Client: The target is a DUF4871 domain-containing protein from Evansella: MWFKNKIGVEEMKVRPILFITAILFLSGCADESDAQIDEFELSPSFAVSETDEREMVGVEGSVGLLFGDFAAGEPSKQMWHFWGDDLQNKLLTVKAFHQETDTEINPFVREEEHRLSGPNNGADYHLPSLLKLTEPGIWKMDIYLNEEYYDSIVVDVIE
The starting minibinder is: MEFKKYEEEEGVYYKQDDDYVYIKINDKLFEFEKLNSKKPVSKDTLTYLVDNLSIAIDQKDFDPNGPEKIVTDKDGKEYKFKLIEV

Computed backbone of the complex, before any changes:
């Protein structure tokens, strides 16, 4: 036999707090430089294959660029390489963030849709492209496939 | 068929027939053999072929005396390319 404790009536009052005047001027910004340094660690390089000594920059087994040299304001021909399942014909978009200035750009020079193609250089998918990064220093490229975040590549852009 | 100007990049010209796409860059003539279909290539495929060729030339990833290279577009169509004329 169960004994029930009845907790009584709930009184429903919506009271706006008349004066929430606590203006929190917490001017204490967290030191974002340390967090940004962690996000902006340069991506490693890796060889295309045992028999091809050209180097990709990126995340081995996920995404890589062949060839990693970027100069500020100069278009650079770069080939994207992807590893994964069911990525054929996905739309590639990129957001590039400059560490020092917080500038965000689309690094693709051409405004056409960029869609993944078939195998190349030991990758499951590839895409040739023309990329431009506008300032010297460290850039993080956030990579999206069909608008879903996939991975990031961090590069150093020379003068 | 006559070569047409490739409007996306200066100094690039192209034409095609049932079996080949011909691309001229910097006075060099290249051909891409259509391995899967005789249909005319789309604008997207043409851009893909030009960009592949441009990168291969710039990266010296092309040996005119070496084995022919096969590239595969976004639709899974294969093309075999080589230098024809210097």
């Amino acid at each position: 036999m169960w004994f029930k404790n009845k907790i009584g009536v709930e009184e429903m009052k919506v009271r706006p707090i008349l004066f929430i005047t606590a203006i929190l001027f917490l001017s204490g910004c967290a030191d974002e430089s340390d967090a940004q340094i962690d996000e902006f660690e340069l991506s490693p390089s890796f060889a295309v294959s045992e028999t091809d000594e050209r180097e990709m920059v990126g995340v081995e087994g996920s995404v890589g660029l062949l060839f990693g040299d970027f100069a500020a304001g100069e278009p650079s021909k770069q080939m994207w390489h992807f590893w994964g399942d069911d990525l054929q014909n996905k739309l590639l978009t990129v957001k590039a963030f400059h560490q020092e200035t917080d500038t965000e750009i689309n690094p693709f020079v051409r405004e056409e849709e960029h869609r993944l193609s078939g195998p190349n250089n030991g990758a499951d998918y590839h895409l040739p492209s023309l990329l431009k990064l506008t300032e010297p220093g460290i850039w993080k490229m956030d990579i999206y496939l069909n608008e879903e975040y996939y991975d990031s590549i961090v590069v150093d852009v020379i003068e | 068929m006559e070569f047409k100007k490739y409007e996306e990049e200066e100094g690039v010209y192209y034409k095609q027939d049932d079996d080949y796409v011909y691309i001229k860059i910097n006075d060099k003539l290249f051909e891409f053999e259509k391995l899967n279909s005789k249909k005319p290539v789309s604008k997207d495929t043409l851009t893909y072929l030009v960009d592949n060729l441009s990168i291969a030339i710039d990266q010296k990833d092309f040996d005119p005396n070496g084995p022919e290279k096969i590239v595969t577009d976004k639709d899974g169509k294969e093309y075999k390319f080589k230098l024809i004329e210097v």

Consultant: All structures and binding changes discussed here are computed predictions, not laboratory measurements.

Client: The first design is N52Y, in the binder's first helix, where N52 only grazes target M79, N120, H126 and P128. Is it a weaker or stronger partner?

Consultant: Stronger, the prediction says, so it becomes the template, the best design so far, on which new swaps are made. Y52 rests against target M79 and H126, though binder S54 stops packing against target K77. The ring probably covers a surface that asparagine hardly reaches.

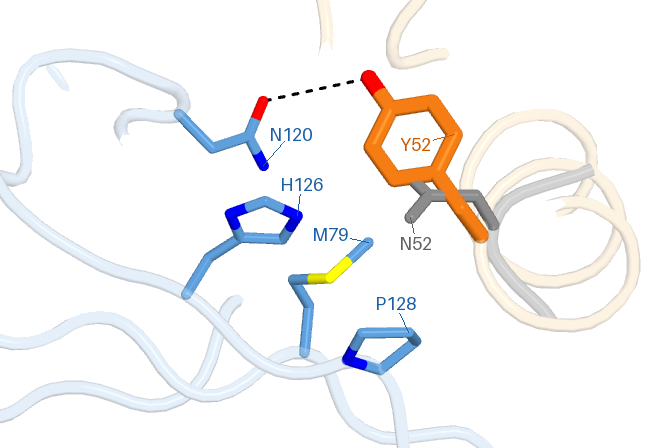
N52Y, with the old side chain gray, the new one orange, and target M79, N120, H126 and P128 blue. Only one of the repeated predictions is pictured each time, with dashes for its possible hydrogen bonds; the text goes by what most predictions agree on, which may be fewer bonds.

Client: Helix residue S54 hydrogen-bonds to target K77, and T72, in the fourth strand, pairs backbones with target G118. Does S54Y+T72H do anything to binding?

Consultant: Yes, it greatly weakens predicted binding. No reliable pose emerges, so contacts cannot tell us which swap is responsible.

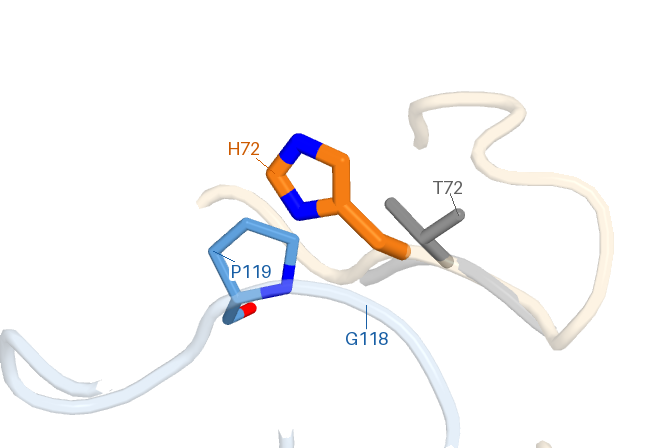
T72H beside target G118 and P119.

Client: Loop residue E8 has no steady contact, while Q59, in the helix, hydrogen-bonds to target R54 and L66 and lies against L66 and F67. What is predicted for E8L+Q59Y?

Consultant: Improvement. Both swaps enter the template. Y59 leans on target F67 and K77, and L8 brushes R110 and E112. Binder Y48 and K74 also gain packing against target S117 and N89, respectively. Aromatic contact with F67 may help, but neither swap is tested alone.

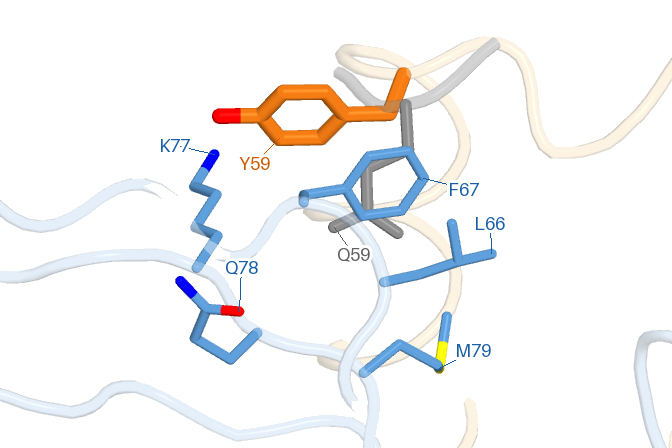
Q59Y among target L66, F67, K77, Q78 and M79.

Client: T47, in the helix, skims target R110, and loop residue D75 skims target Q88 and N89. Is T47Y+D75S worse at binding than the template?

Consultant: Yes, it is predicted to be far worse. Y47 just reaches target E112, and S75 holds no steady contact. Binder Y48, Y59 and D61 lose contacts with target S117, K77 and N120, respectively, so the damage may be indirect.

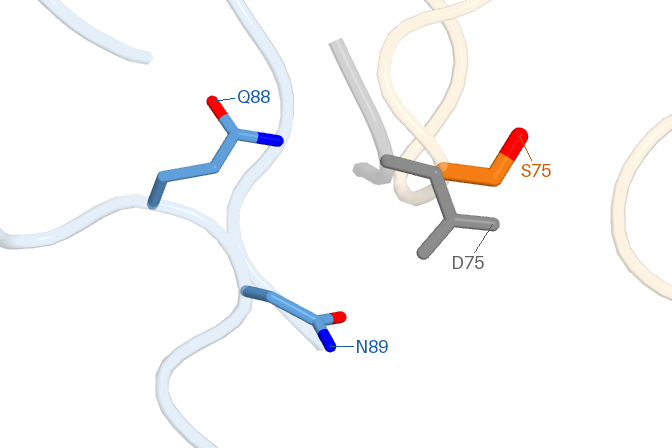
D75S near target Q88 and N89.

Client: Next is Y52H+I55V+Y59Q+K69I. In the helix, Y52 touches target M79, I55 touches F67, K77, M79 and P128, and Y59 touches F67 and K77. Strand residue K69 hydrogen-bonds to target N120. Is binding tighter or looser?

Consultant: Much looser, as modelled. H52 hydrogen-bonds to target H126, V55 trades F67 for Q78, Q59 bonds to R54 and K77, and I69 merely grazes S117. The binder shifts, breaking the bonds from its Y48 to target H126 and its T72 to target G118. Those losses may explain the drop, but no single swap can be blamed.

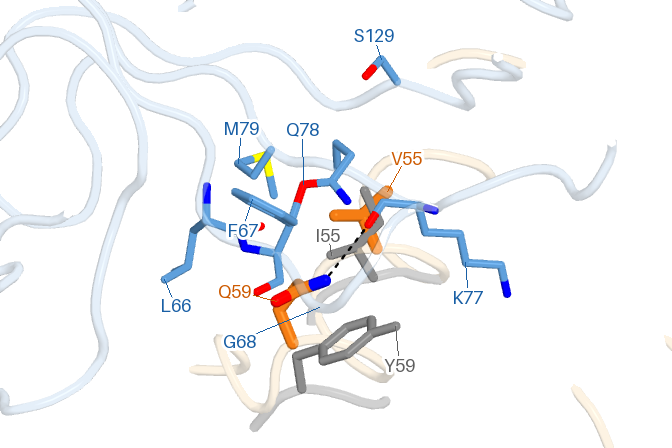
I55V+Y59Q with target L66, F67, K77, Q78 and M79.

Client: F32, in the third strand, has no steady target contact, and I55 sits against target F67, K77, M79 and P128. Is F32I+I55V a weaker or stronger partner?

Consultant: Stronger, it appears from the prediction, and both swaps are kept. V55 nestles against target K77, Q78 and M79. Binder Y52 gains a hydrogen bond to target N120 and packing against H126, while binder D61 and Y48 give up those respective contacts. The smaller valine may let the helix settle differently, though I32 could act through the binder's fold.

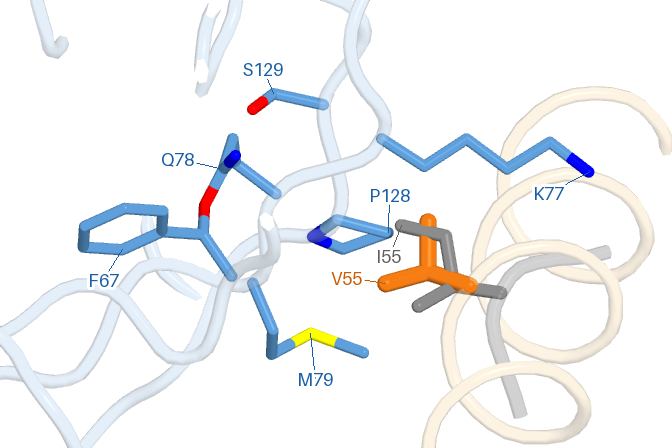
I55V among target F67, K77, Q78, M79 and P128.

Client: Loop residues S37 and D63 have no steady contacts. Helix residue D51 forms a salt bridge with target R110 and touches P128, and Y59 hydrogen-bonds to target R54, L66, F67 and K77. Does S37D+D51T+Y59Q+D63N change binding at all?

Consultant: Yes, it strengthens predicted binding and becomes the template. T51 hydrogen-bonds to target R110 and still touches P128. Q59 keeps the bonds to target R54 and L66 and the packing against L66 and F67. D37 and N63 stay off the interface, and binder D58 exchanges its salt bridge with target K77 for packing. Apparently neither a charge at 51 nor a ring at 59 is essential, though the source of the gain is unclear.

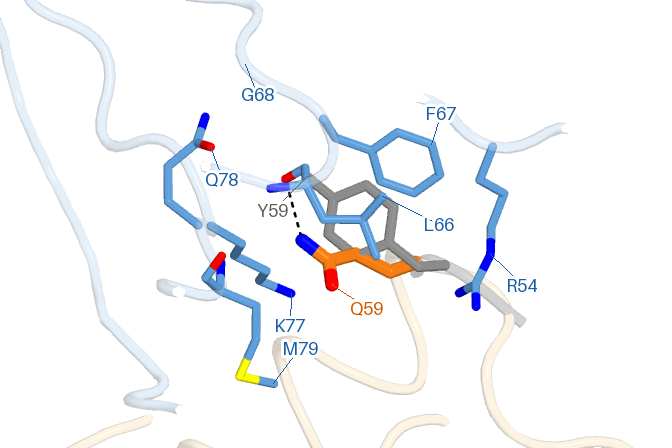
Y59Q beside target R54, L66, F67 and K77.

Client: D73, in the fourth strand, hydrogen-bonds through its backbone to target Q88. Is D73R worse than the template?

Consultant: Yes, its computed binding is worse. R73 keeps that bond, and binder D61 gains contacts with target L66 and N120, but Y48 loses target S117 and Y52 its bond to N120. Reversing the charge may subtly alter how the binder sits.

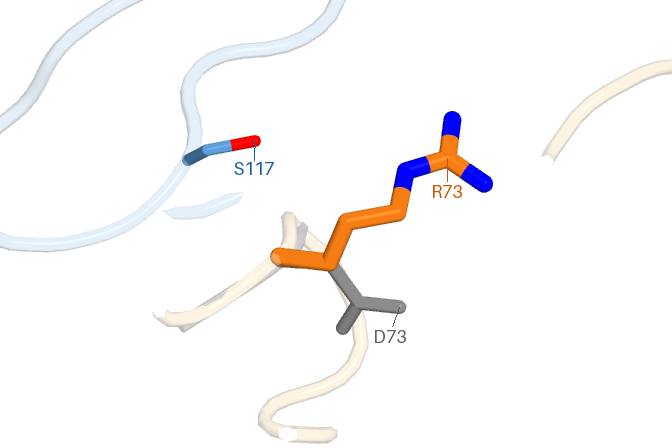
D73R near target S117.

Client: Q59 engages target R54, L66 and F67, and loop residue D61 forms a salt bridge with R54. What is the prediction for Q59N+D61F?

Consultant: Decline. N59 retains only the backbone bond to target R54, while F61 lies against R54, L66 and M79. That new packing probably fails to repay the lost salt bridge and glutamine's longer reach.

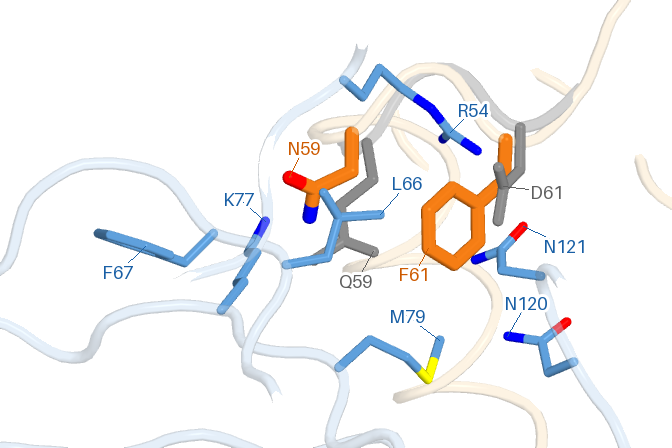
Q59N+D61F with target R54, L66, F67 and M79.

Client: Now E9F+D61N+K69N+K74T. Loop residue E9 grazes target K77 and R110, D61 pairs with R54, and K69 bonds to N120. Loop residue K74 makes backbone bonds to target Q88 and S117 and touches N89 and R115. Does this bind more tightly or more loosely?

Consultant: Far more loosely, by prediction. F9 gains packing against target R110 and L130, but N61 loses the salt bridge, N69 has no steady contact, and T74 keeps only Q88 and R115. Several lost polar contacts likely outweigh one hydrophobic gain.

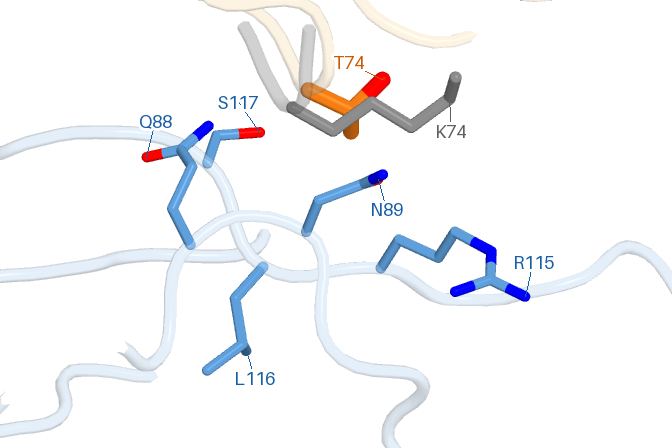
K74T beside target Q88, N89, R115 and S117.

Client: Q59F+D61H replaces the glutamine bonded to target R54 and L66 and the aspartate paired with R54. Is it a weaker or stronger partner?

Consultant: Much weaker, the prediction suggests. F59 covers target L66 and F67 without glutamine's hydrogen bonds, and H61 offers R54 a hydrogen bond in place of a salt bridge. Packing alone seems a poor substitute for polar pairing here.

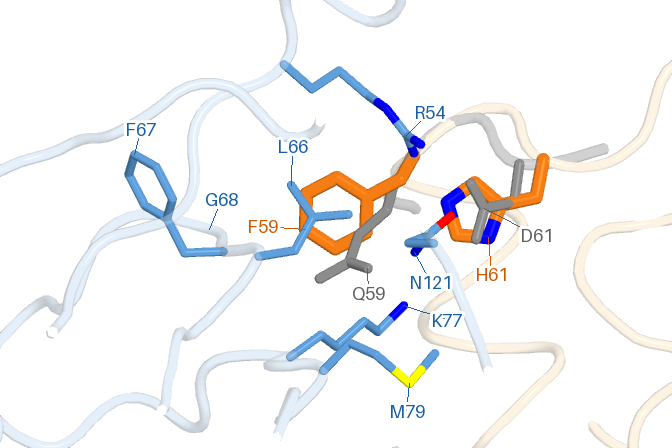
Q59F+D61H near target R54, L66 and F67.

Client: Helix residue Y48 lies against target S117 and P128 and hydrogen-bonds to H126, while D61 pairs with R54. Does Y48M+D61Q affect binding?

Consultant: Yes, it sharply weakens modelled binding. M48 makes no steady contact, Q61 bonds to target N120 instead of R54, and binder T72 loses its backbone pairing with target G118. Methionine lacks the ring and hydroxyl, and glutamine the charge, so both swaps plausibly contribute.

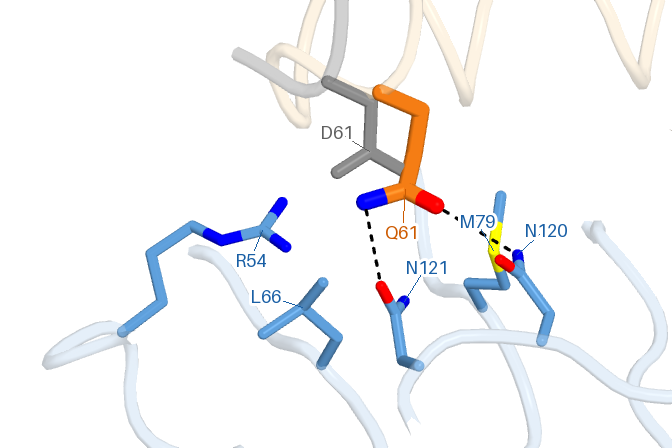
D61Q with target R54, L66, M79 and N120.

Client: T51 contacts target R110 and P128, and Q59 contacts R54, L66 and F67. Describe the expected consequence of T51E+Q59D.

Consultant: Decline, and a large one. E51 forms a salt bridge with target R110 and bonds to the backbone of L130. D59 touches target F67 and pairs with R54, but binder D61 loses its own bridge there. The two aspartates may compete for one arginine, so new salt bridges need not be a net gain.

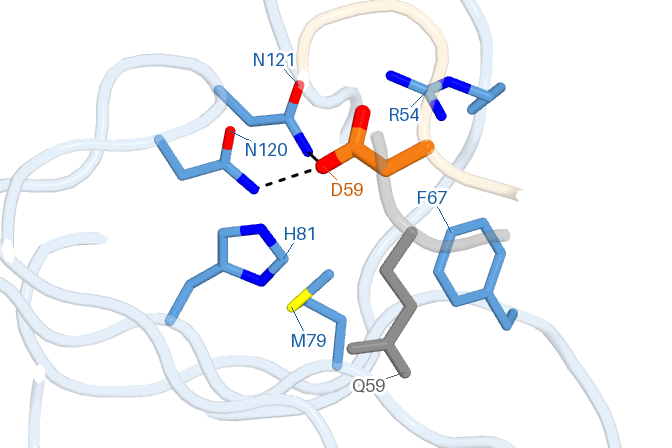
Q59D near target R54, F67 and M79, with the old binder laid onto the new pose.

Client: Y52 rests on target M79, H126 and P128 and bonds to N120, while S54 bonds to K77. Does Y52R+S54F bind more tightly or more loosely than the template?

Consultant: Far more loosely, as computed. R52 touches target M79 and P128 and bonds to N120 and H126, and F54 meets K77 and L130. These contacts do not readily explain so large a drop. Partly burying a charge at 52, or losing serine's hydrogen bond, could be costly.

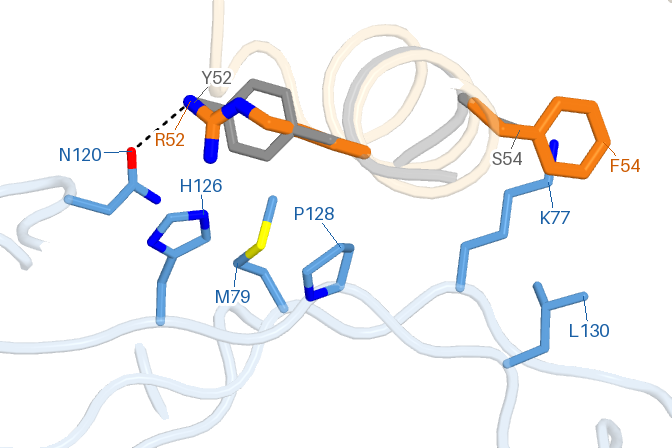
Y52R+S54F among target K77, M79, N120, H126, P128 and L130.

Client: Loop residue E7 has no steady contact, and D61 pairs with target R54. Is E7D+D61F worse at binding?

Consultant: Yes, it is predicted to be worse. D7 stays off the interface, F61 only brushes target R54 and N121, and binder V55 loses target P128. The missing salt bridge is the likeliest cause, since every design replacing D61 falls behind, though none replaces it alone.

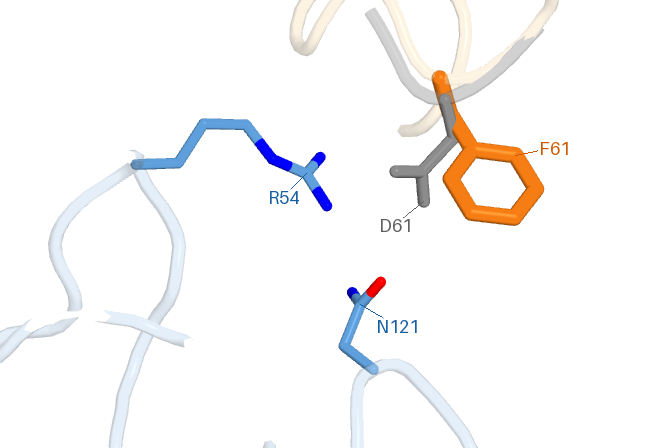
D61F beside target R54 and N121.

Client: Which design is best overall?

Consultant: The one carrying E8L+F32I+S37D+D51T+N52Y+I55V+D63N, with glutamine restored at 59. Its interface is confidently modelled, and its predicted binding is far better than the starting design's.
Its sequence is: MEFKKYELEEGVYYKQDDDYVYIKINDKLFEIEKLNDKKPVSKDTLTYLVTYLSVAIDQKDFNPNGPEKIVTDKDGKEYKFKLIEV

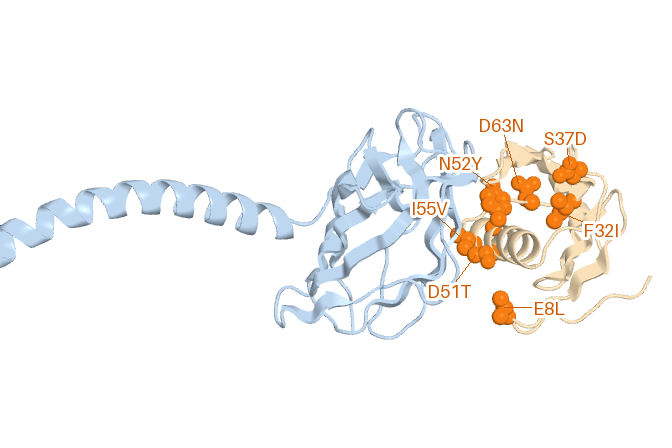
The final complex, with the target pale blue, the binder pale orange and side chains that differ from the start as orange spheres.

Client: What does this target want from a binder?

Consultant: The predictions favor a helix with tyrosines at 48 and 52, combining packing and hydrogen bonds across target M79, S117, N120, H126 and P128. Only N52Y shows its benefit in isolation. Around them, the best design has threonine at 51 for target R110, serine at 54 and aspartate at 58 for K77, and a compact valine at 55 against K77 through M79. Glutamine or tyrosine at 59 suits target L66 and F67, and aspartate at 61 supplies the charge for R54. Along the fourth strand and following loop, binder K69 bonds to target N120, while the backbone of 72 to 74 engages G118, Q88 and S117.

The predictions disfavor arginine at 73. Judging from combined swaps, they also argue against aromatic bulk at 54, replacing either central tyrosine, disturbing the strand's contacts, and removing D61 or placing a rival acid at 59.